The target was a bacterial peroxiredoxin.

Target sequence: MVLRAGEAAPDFELTNHRRSPVKLSDFKGKKNVVLAFHPMAFTPVCANQMTGLETDLQRFEQADAVVFGISTDPQPSKAGWATALGGISFDMLSDFHPHGAVSRQYDVYNEKDGVSARAVFVIDKQGRIAWSKLYEMSQQPDNGEILAALDGVNR

Starting binder: DREEELKEYLEYFEKKFNYLIDEIIELLENGDLKDPETRKELEKQIIWLRALAKSFPYFVKEMKKQ

Predicted structure:
Amino acid sequence: MVLRAGEAAPDFELTNHRRSPVKLSDFKGKKNVVLAFHPMAFTPVCANQMTGLETDLQRFEQADAVVFGISTDPQPSKAGWATALGGISFDMLSDFHPHGAVSRQYDVYNEKDGVSARAVFVIDKQGRIAWSKLYEMSQQPDNGEILAALDGVNR
Amino acid sequence: DREEELKEYLEYFEKKFNYLIDEIIELLENGDLKDPETRKELEKQIIWLRALAKSFPYFVKEMKKQ
């Protein structure tokens, strides 16, 4: 179901929580990209995932990566949530309209619940998925394994 | 469709707002309020509810920019 290592990462353009567009292909040749899909804003596991990514953000930057959190929550909700979490420096992207369109391209959309599954992708500078993992809804991703995947990409 | 998009935003807001209210009620009815972790979680849910409520003018502002 989730797109696997070796596949080209589908391009997209989504609005971040600051109302600015973010296009994946703009990072090709420039940065590795960590895409962290999650189900819903304003829920405990998702909050821990986002704040955990913020805590480790400098480690991702040192691995020459940008981090994006993606969910089907609308932009105003993402903005309010970023503030409620104490400020989030990386971009939180809204896959709300068309609903779940990017999540569907990455094969992580949950049709029954209308939200993204919890899944993380590491995309290399050539725009290819180098590593991906699908998590349980209740499972906070371990940033250590994401950073290990980035170490592998950067060798 | 602008009208349909506004409807989707309002339905999202209502659903999320009620979800947070239900979480708060669950903690009050079934949580051990003597446990500091339960109180911390309750405070967090209330903060989130307030943040969502404060976001409502931005939903309206988005629709008025058209």

All structures and outcomes were computed, not measured, with each effect judged by comparing predicted interfaces.

The binder mutations E8R and K65R left predicted binding about the same, and the starting design remained the parent. E8 had hydrogen-bonded to target H97, whereas R8 lay against target H99, and both touched target F96. R65 kept a positive charge near target R19, so any repulsion there probably persisted.

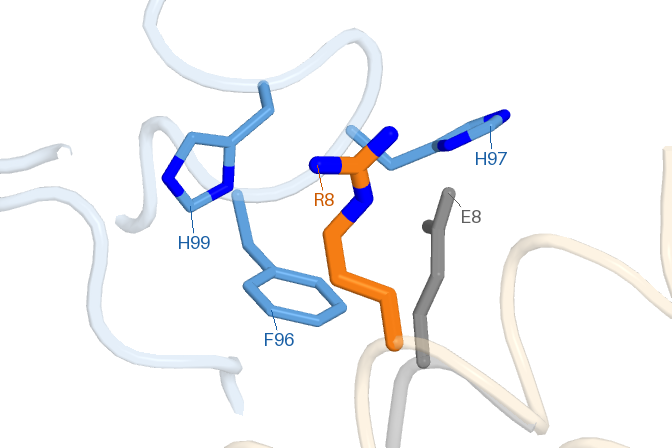
E8R beside target F96, H97 and H99, with the old side chain gray, the new one orange and target residues blue. Throughout, dashed lines are the polar contacts of just the one model drawn; the text follows the consensus of the predictions, so the two can differ.

Y9E with S55D was computed to be strongly unfavorable. In the parent, Y9 rested on target P74 and F96, while S55 grazed target P76. The variant could not be placed reliably. Carboxylates may be poorly suited to this nonpolar patch, though the effects of the two mutations could not be separated.

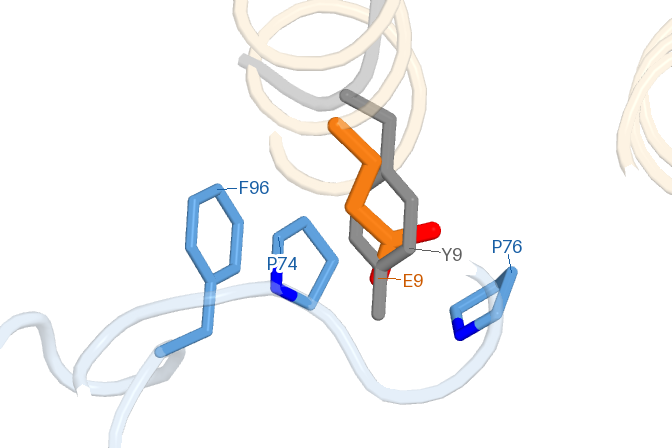
Y9E with target P74, P76 and F96.

The S55L variant was predicted to bind more weakly. Serine had only brushed target P76, and with leucine the binder's position became uncertain. One possibility is that the site lacked room for a larger, branched side chain.

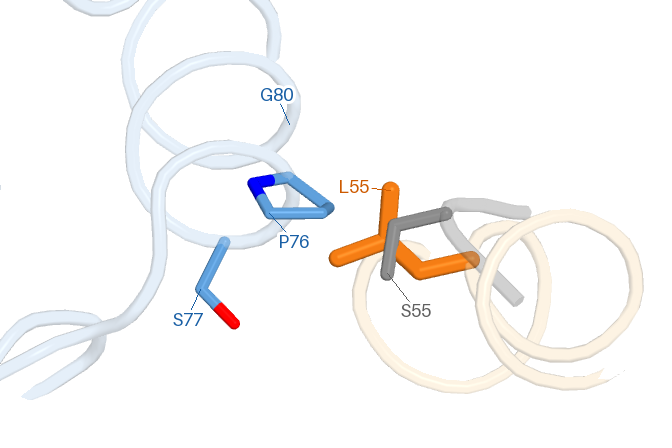
S55L near target P76, S77 and G80.

E8R combined with Y58E was predicted to bind more tightly and became the parent. R8 gave up the hydrogen bond to target H97 for one to H99, and lay against both F96 and H99. E58 kept the tyrosine's contact with target P76, and binder E5 now reached target F96. Since E8R had made little difference alongside K65R, Y58E may have contributed, but neither mutation was tested alone.

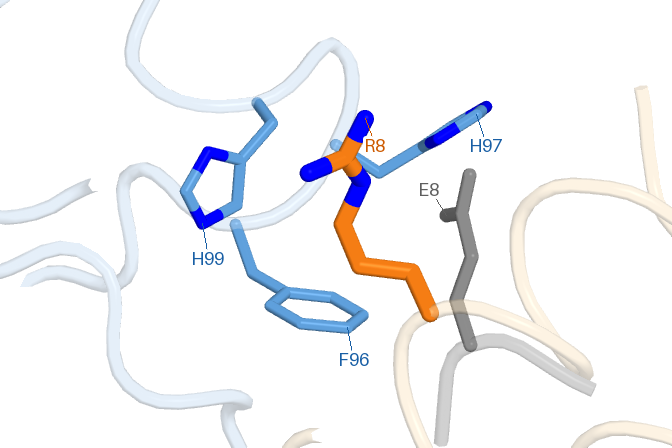
E8R among target F96, H97 and H99.

Together, E5N and L52W were computed to be highly unfavorable. N5 hydrogen-bonded to target H97 but lost the glutamate's packing against F96 and H97. W52 still met target F42, yet binder K16 and L20 lost contact with that ring, and binder Y12 lost its hydrogen bond to target D73. The bulky indole may have disturbed the fit around F42 more than new contacts elsewhere could offset.

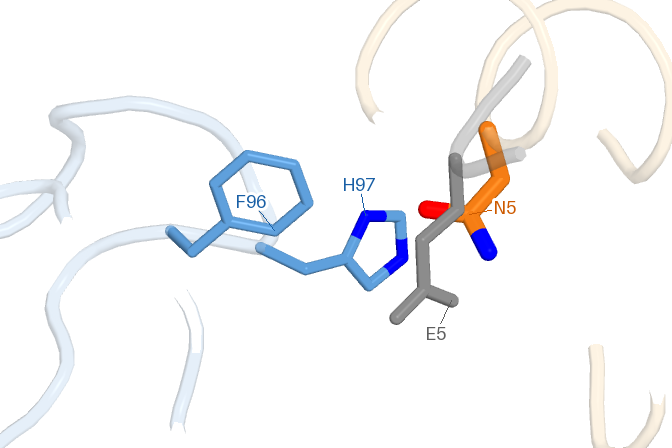
E5N next to target F96 and H97.

K16E and Y19L were computed to be roughly neutral as a pair and were not kept. E16 lost the lysine's hydrogen bond to the backbone of target A41 and brought a negative charge near target D73, while position 19 moved from target T43 to M40. Binder E16 and K15 also touched target M40, and K15 hydrogen-bonded to the backbone of target D113, so gains and losses may have balanced.

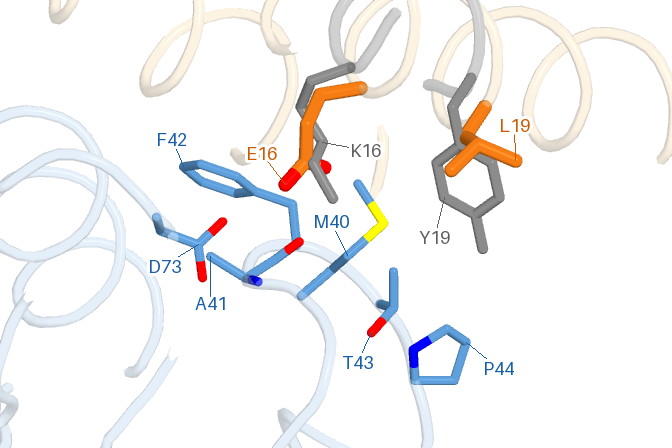
K16E and Y19L with target M40, A41, F42, T43, P44 and D73.

With A51N, the binder was predicted to bind much more weakly. The alanine methyl had nestled against target F42 and G80, but asparagine left both for target T83 and A84. A longer, polar side chain apparently could not fit this close, largely nonpolar spot.

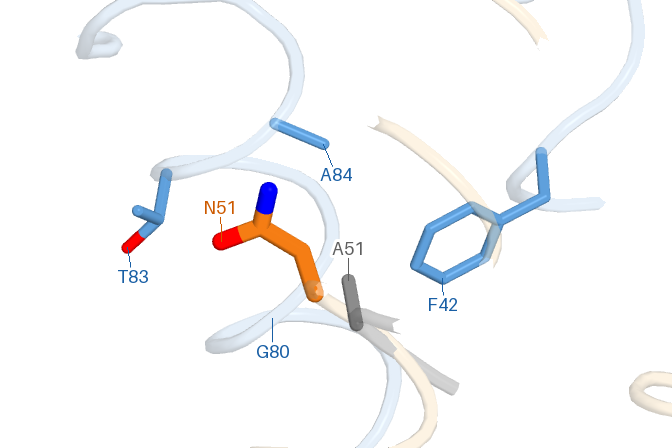
A51N amid target F42, G80, T83 and A84.

W48I was computed to be very unfavorable. The tryptophan had spanned target F42, T43 and A47, and without it no dependable binding geometry emerged. Isoleucine is also hydrophobic, which suggests that the breadth and flat shape of the indole mattered.

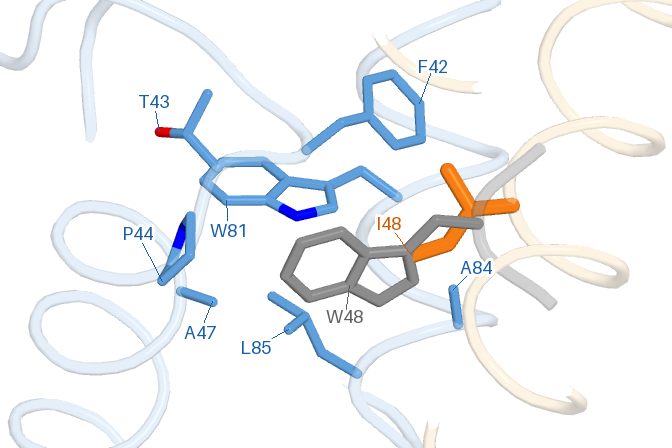
W48I facing target F42, T43, P44, A47, W81, A84 and L85.

A variant carrying Y12G and A51Y was predicted to bind more weakly than the parent. Y12 had covered target P74 and hydrogen-bonded to D73 and S77, whereas glycine only skimmed target F96. The binder docked differently, with Y51 on target F42, T43 and P44 and away from G80. The missing tyrosine at 12, the added bulk at 51, or both could have driven the shift.

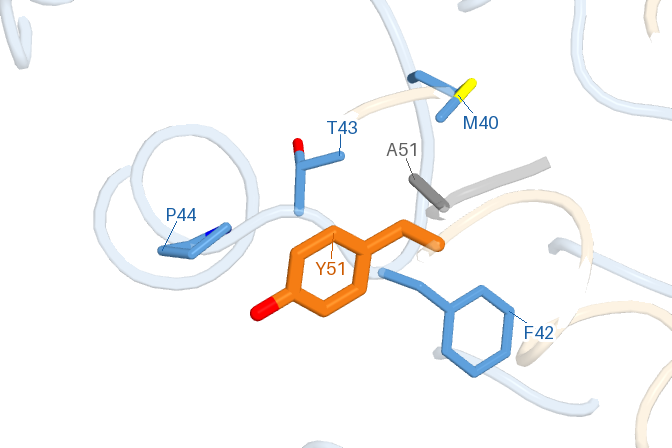
A51Y with target M40, F42, T43 and P44, with the old binder overlaid on the new pose.

Predicted binding hardly changed with E5Y and E62Q, so the parent stayed. Y5 touched target F96 and H97 as the glutamate had. Q62 replaced a salt bridge to target R19 with a hydrogen bond to target Q75, while binder Y12 lost its hydrogen bond to target S77.

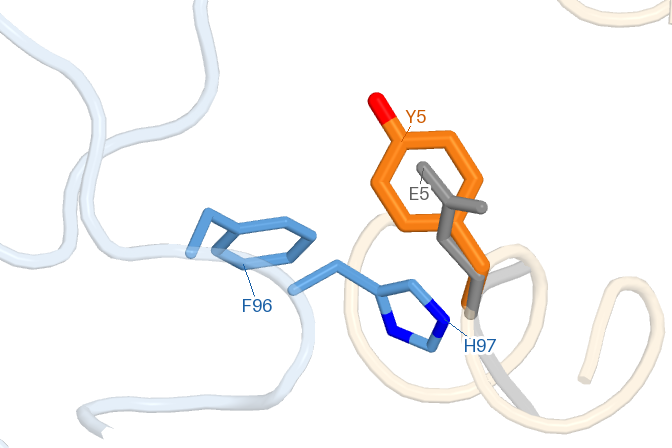
E5Y alongside target F96 and H97.

The E5L and L52Y variant was predicted to bind far more weakly. L5 retained the contacts with target F96 and H97, and Y52 stayed on target F42. However, binder K16 came away from that ring, and binder A51 shifted from target F42 and G80 to A84. As with L52W, an aromatic residue at 52 may have crowded its neighbours, although both variants also changed position 5.

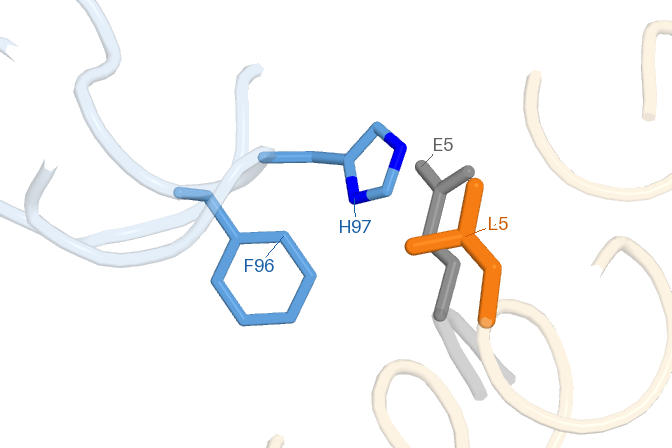
E5L with target F96 and H97.

A51I was computed to be unfavorable. Isoleucine preserved alanine's contacts with target F42 and G80 and added A84, but binder K16 and L52 lost touch with F42, and binder K65 approached the like-charged target R19. Even nonpolar bulk here seemed to come at the expense of the surrounding fit.

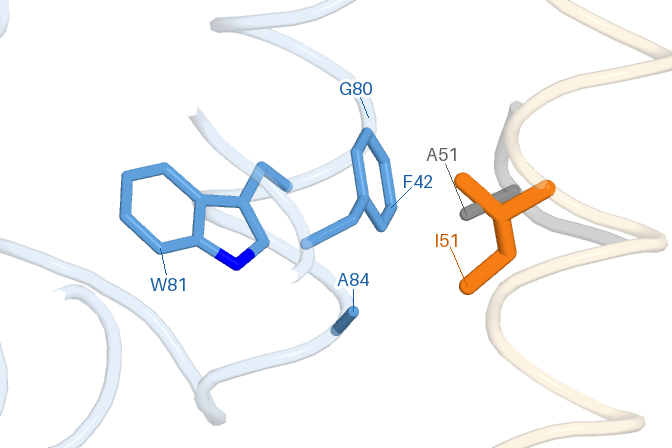
A51I beside target F42, G80, W81 and A84.

E62Q on its own was computed to be favorable and was carried into the parent. In place of the salt bridge to target R19, glutamine lay against target R19 and P76 and hydrogen-bonded to Q75. A neutral amide, able to donate as well as accept hydrogen bonds, may suit this site better than a carboxylate. The result also suggested that E5Y had cancelled the benefit in the earlier pairing.

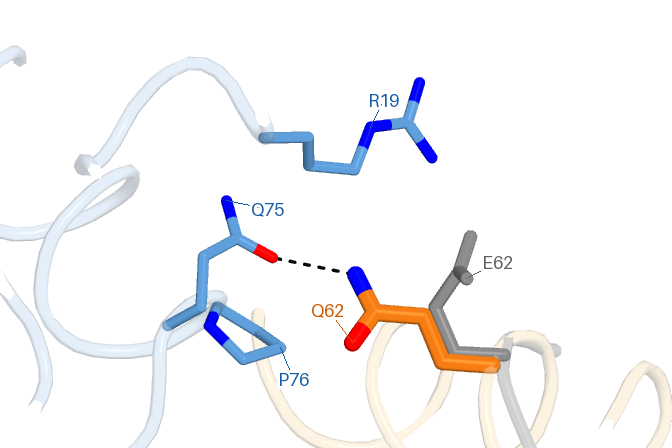
E62Q with target R19, Q75 and P76.

Adding D1S and Y9G gave a variant predicted to bind more tightly, which became the next parent. Position 1 had only glancing contact with target H97 before and after. G9 gave up the tyrosine's packing against target P74 and F96, but binder F13 now reached P74, and binder S55 hydrogen-bonded to the backbone of target P76. Removing the ring may have let the helices settle closer, though a contribution from D1S could not be excluded.

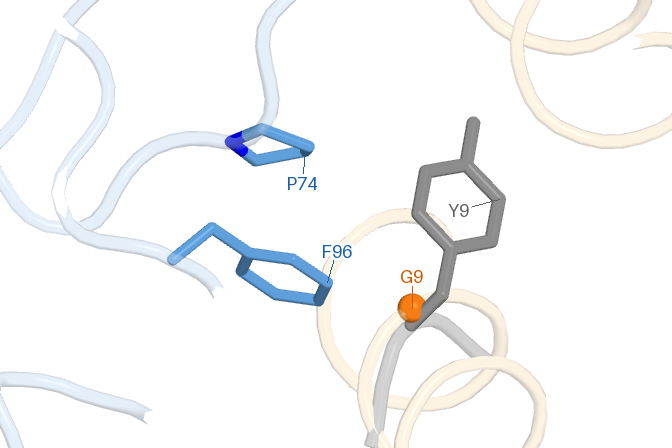
Y9G near target P74 and F96.

E5Q had no appreciable effect on predicted binding and was not retained. Glutamine stayed against target H97 and formed a hydrogen bond to it, but lost contact with target F96. The negative charge at this position appeared dispensable.

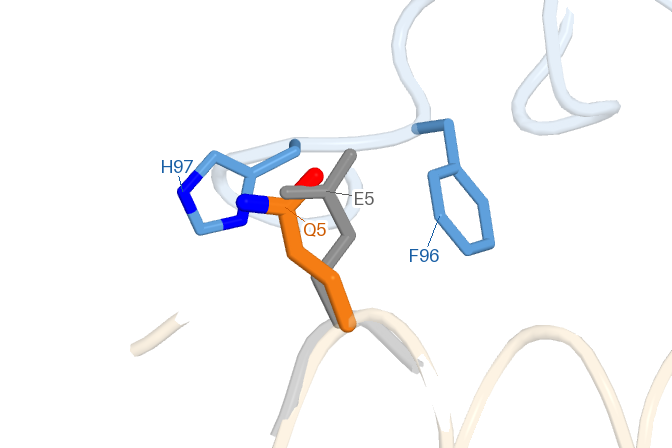
E5Q beside target F96 and H97.

K44M with S55A was predicted to bind about as tightly as the parent, which was kept. K44 had made no consistent contact, and M44 merely grazed target P44. A55 still touched target P76 but lacked the hydroxyl that had bonded to its backbone. Either that bond contributed little, or other changes, such as binder W48 reaching target P44, made up for it.

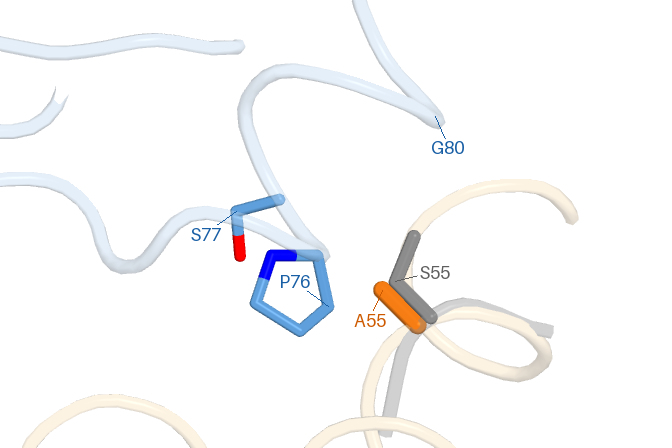
S55A with target P76, S77 and G80.

K16A plus L52K was computed to be severely unfavorable. The mutations removed the amine that had hydrogen-bonded to the backbone of target A41 and put a charge where leucine had covered target F42. The modelled complex was too uncertain to assign new contacts. Burying lysine is a plausible cause, especially as the A41 bond had been lost at little cost in the K16E and Y19L variant.

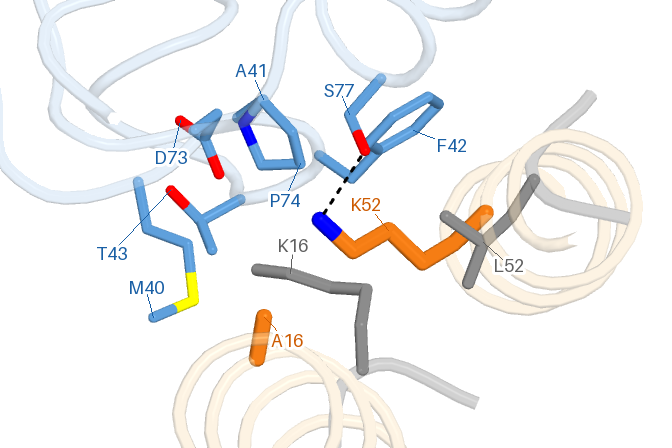
L52K and K16A with target M40, A41, F42, T43, D73, P74 and S77.

With A51R and F59W, the design was predicted to bind much more weakly. R51 kept alanine's contacts with target F42 and G80 and extended to T83 and A84, while W59 touched target P74 and P76 as phenylalanine had. Binder E5 lost contact with target F96, but the contacts did not readily explain so large a drop. Crowding at 51 would fit the other variants there, though F59W may have shared the cost.

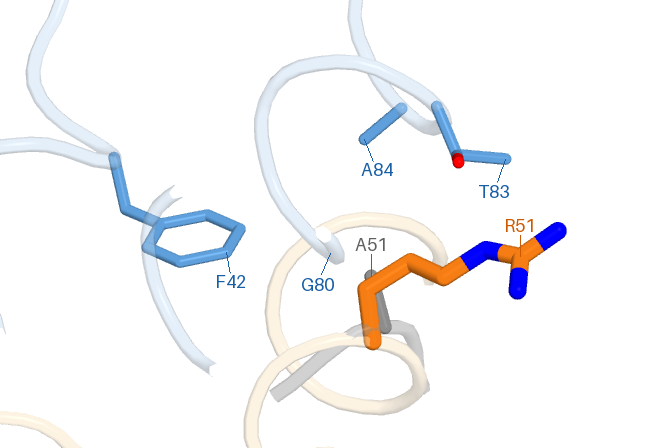
A51R among target F42, G80, T83 and A84.

The best design overall carried D1S, E8R, Y9G, Y58E and E62Q. It was predicted to bind much more tightly than the starting binder, with a confidently modelled interface.

Final binder: SREEELKRGLEYFEKKFNYLIDEIIELLENGDLKDPETRKELEKQIIWLRALAKSFPEFVKQMKKQ

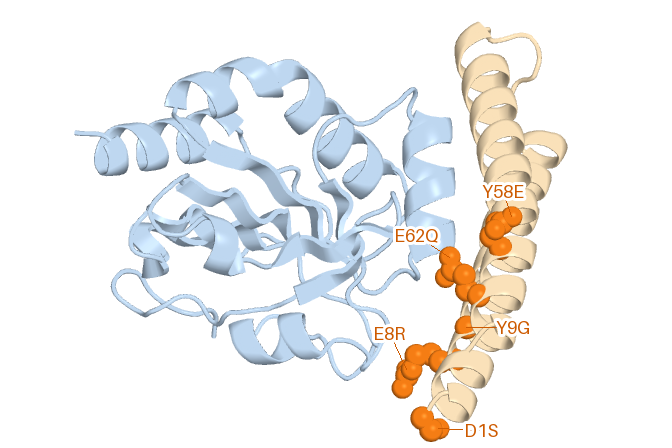
The final complex, with the target pale blue, the binder pale orange and the side chains that differ from the start as orange spheres.

Against this target, the predictions favored a closely fitted nonpolar cluster around target F42, made of binder L20 from the first helix and W48, A51 and L52 from the second. It did best with a broad aromatic at 48, a very small side chain at 51 and a medium aliphatic at 52. Nearby, every parent kept Y12, which hydrogen-bonded to target D73 and S77, and in the final design binder F13 and F59 supplied aromatic cover for the target's P74 and P76 patch.

The predictions also favored glutamine at binder position 62, facing target Q75, and a small residue such as serine or alanine at 55. Arginine at 8, glycine at 9 and glutamate at 58 belonged to favorable variants, but only as members of pairs. The changes to avoid were enlarging A51 and trading W48 or S55 for a branched aliphatic residue. On the less direct evidence of paired mutations, the predictions also argued against an aromatic or charged residue at 52, removing the Y12 side chain, and placing acids at 9 and 55.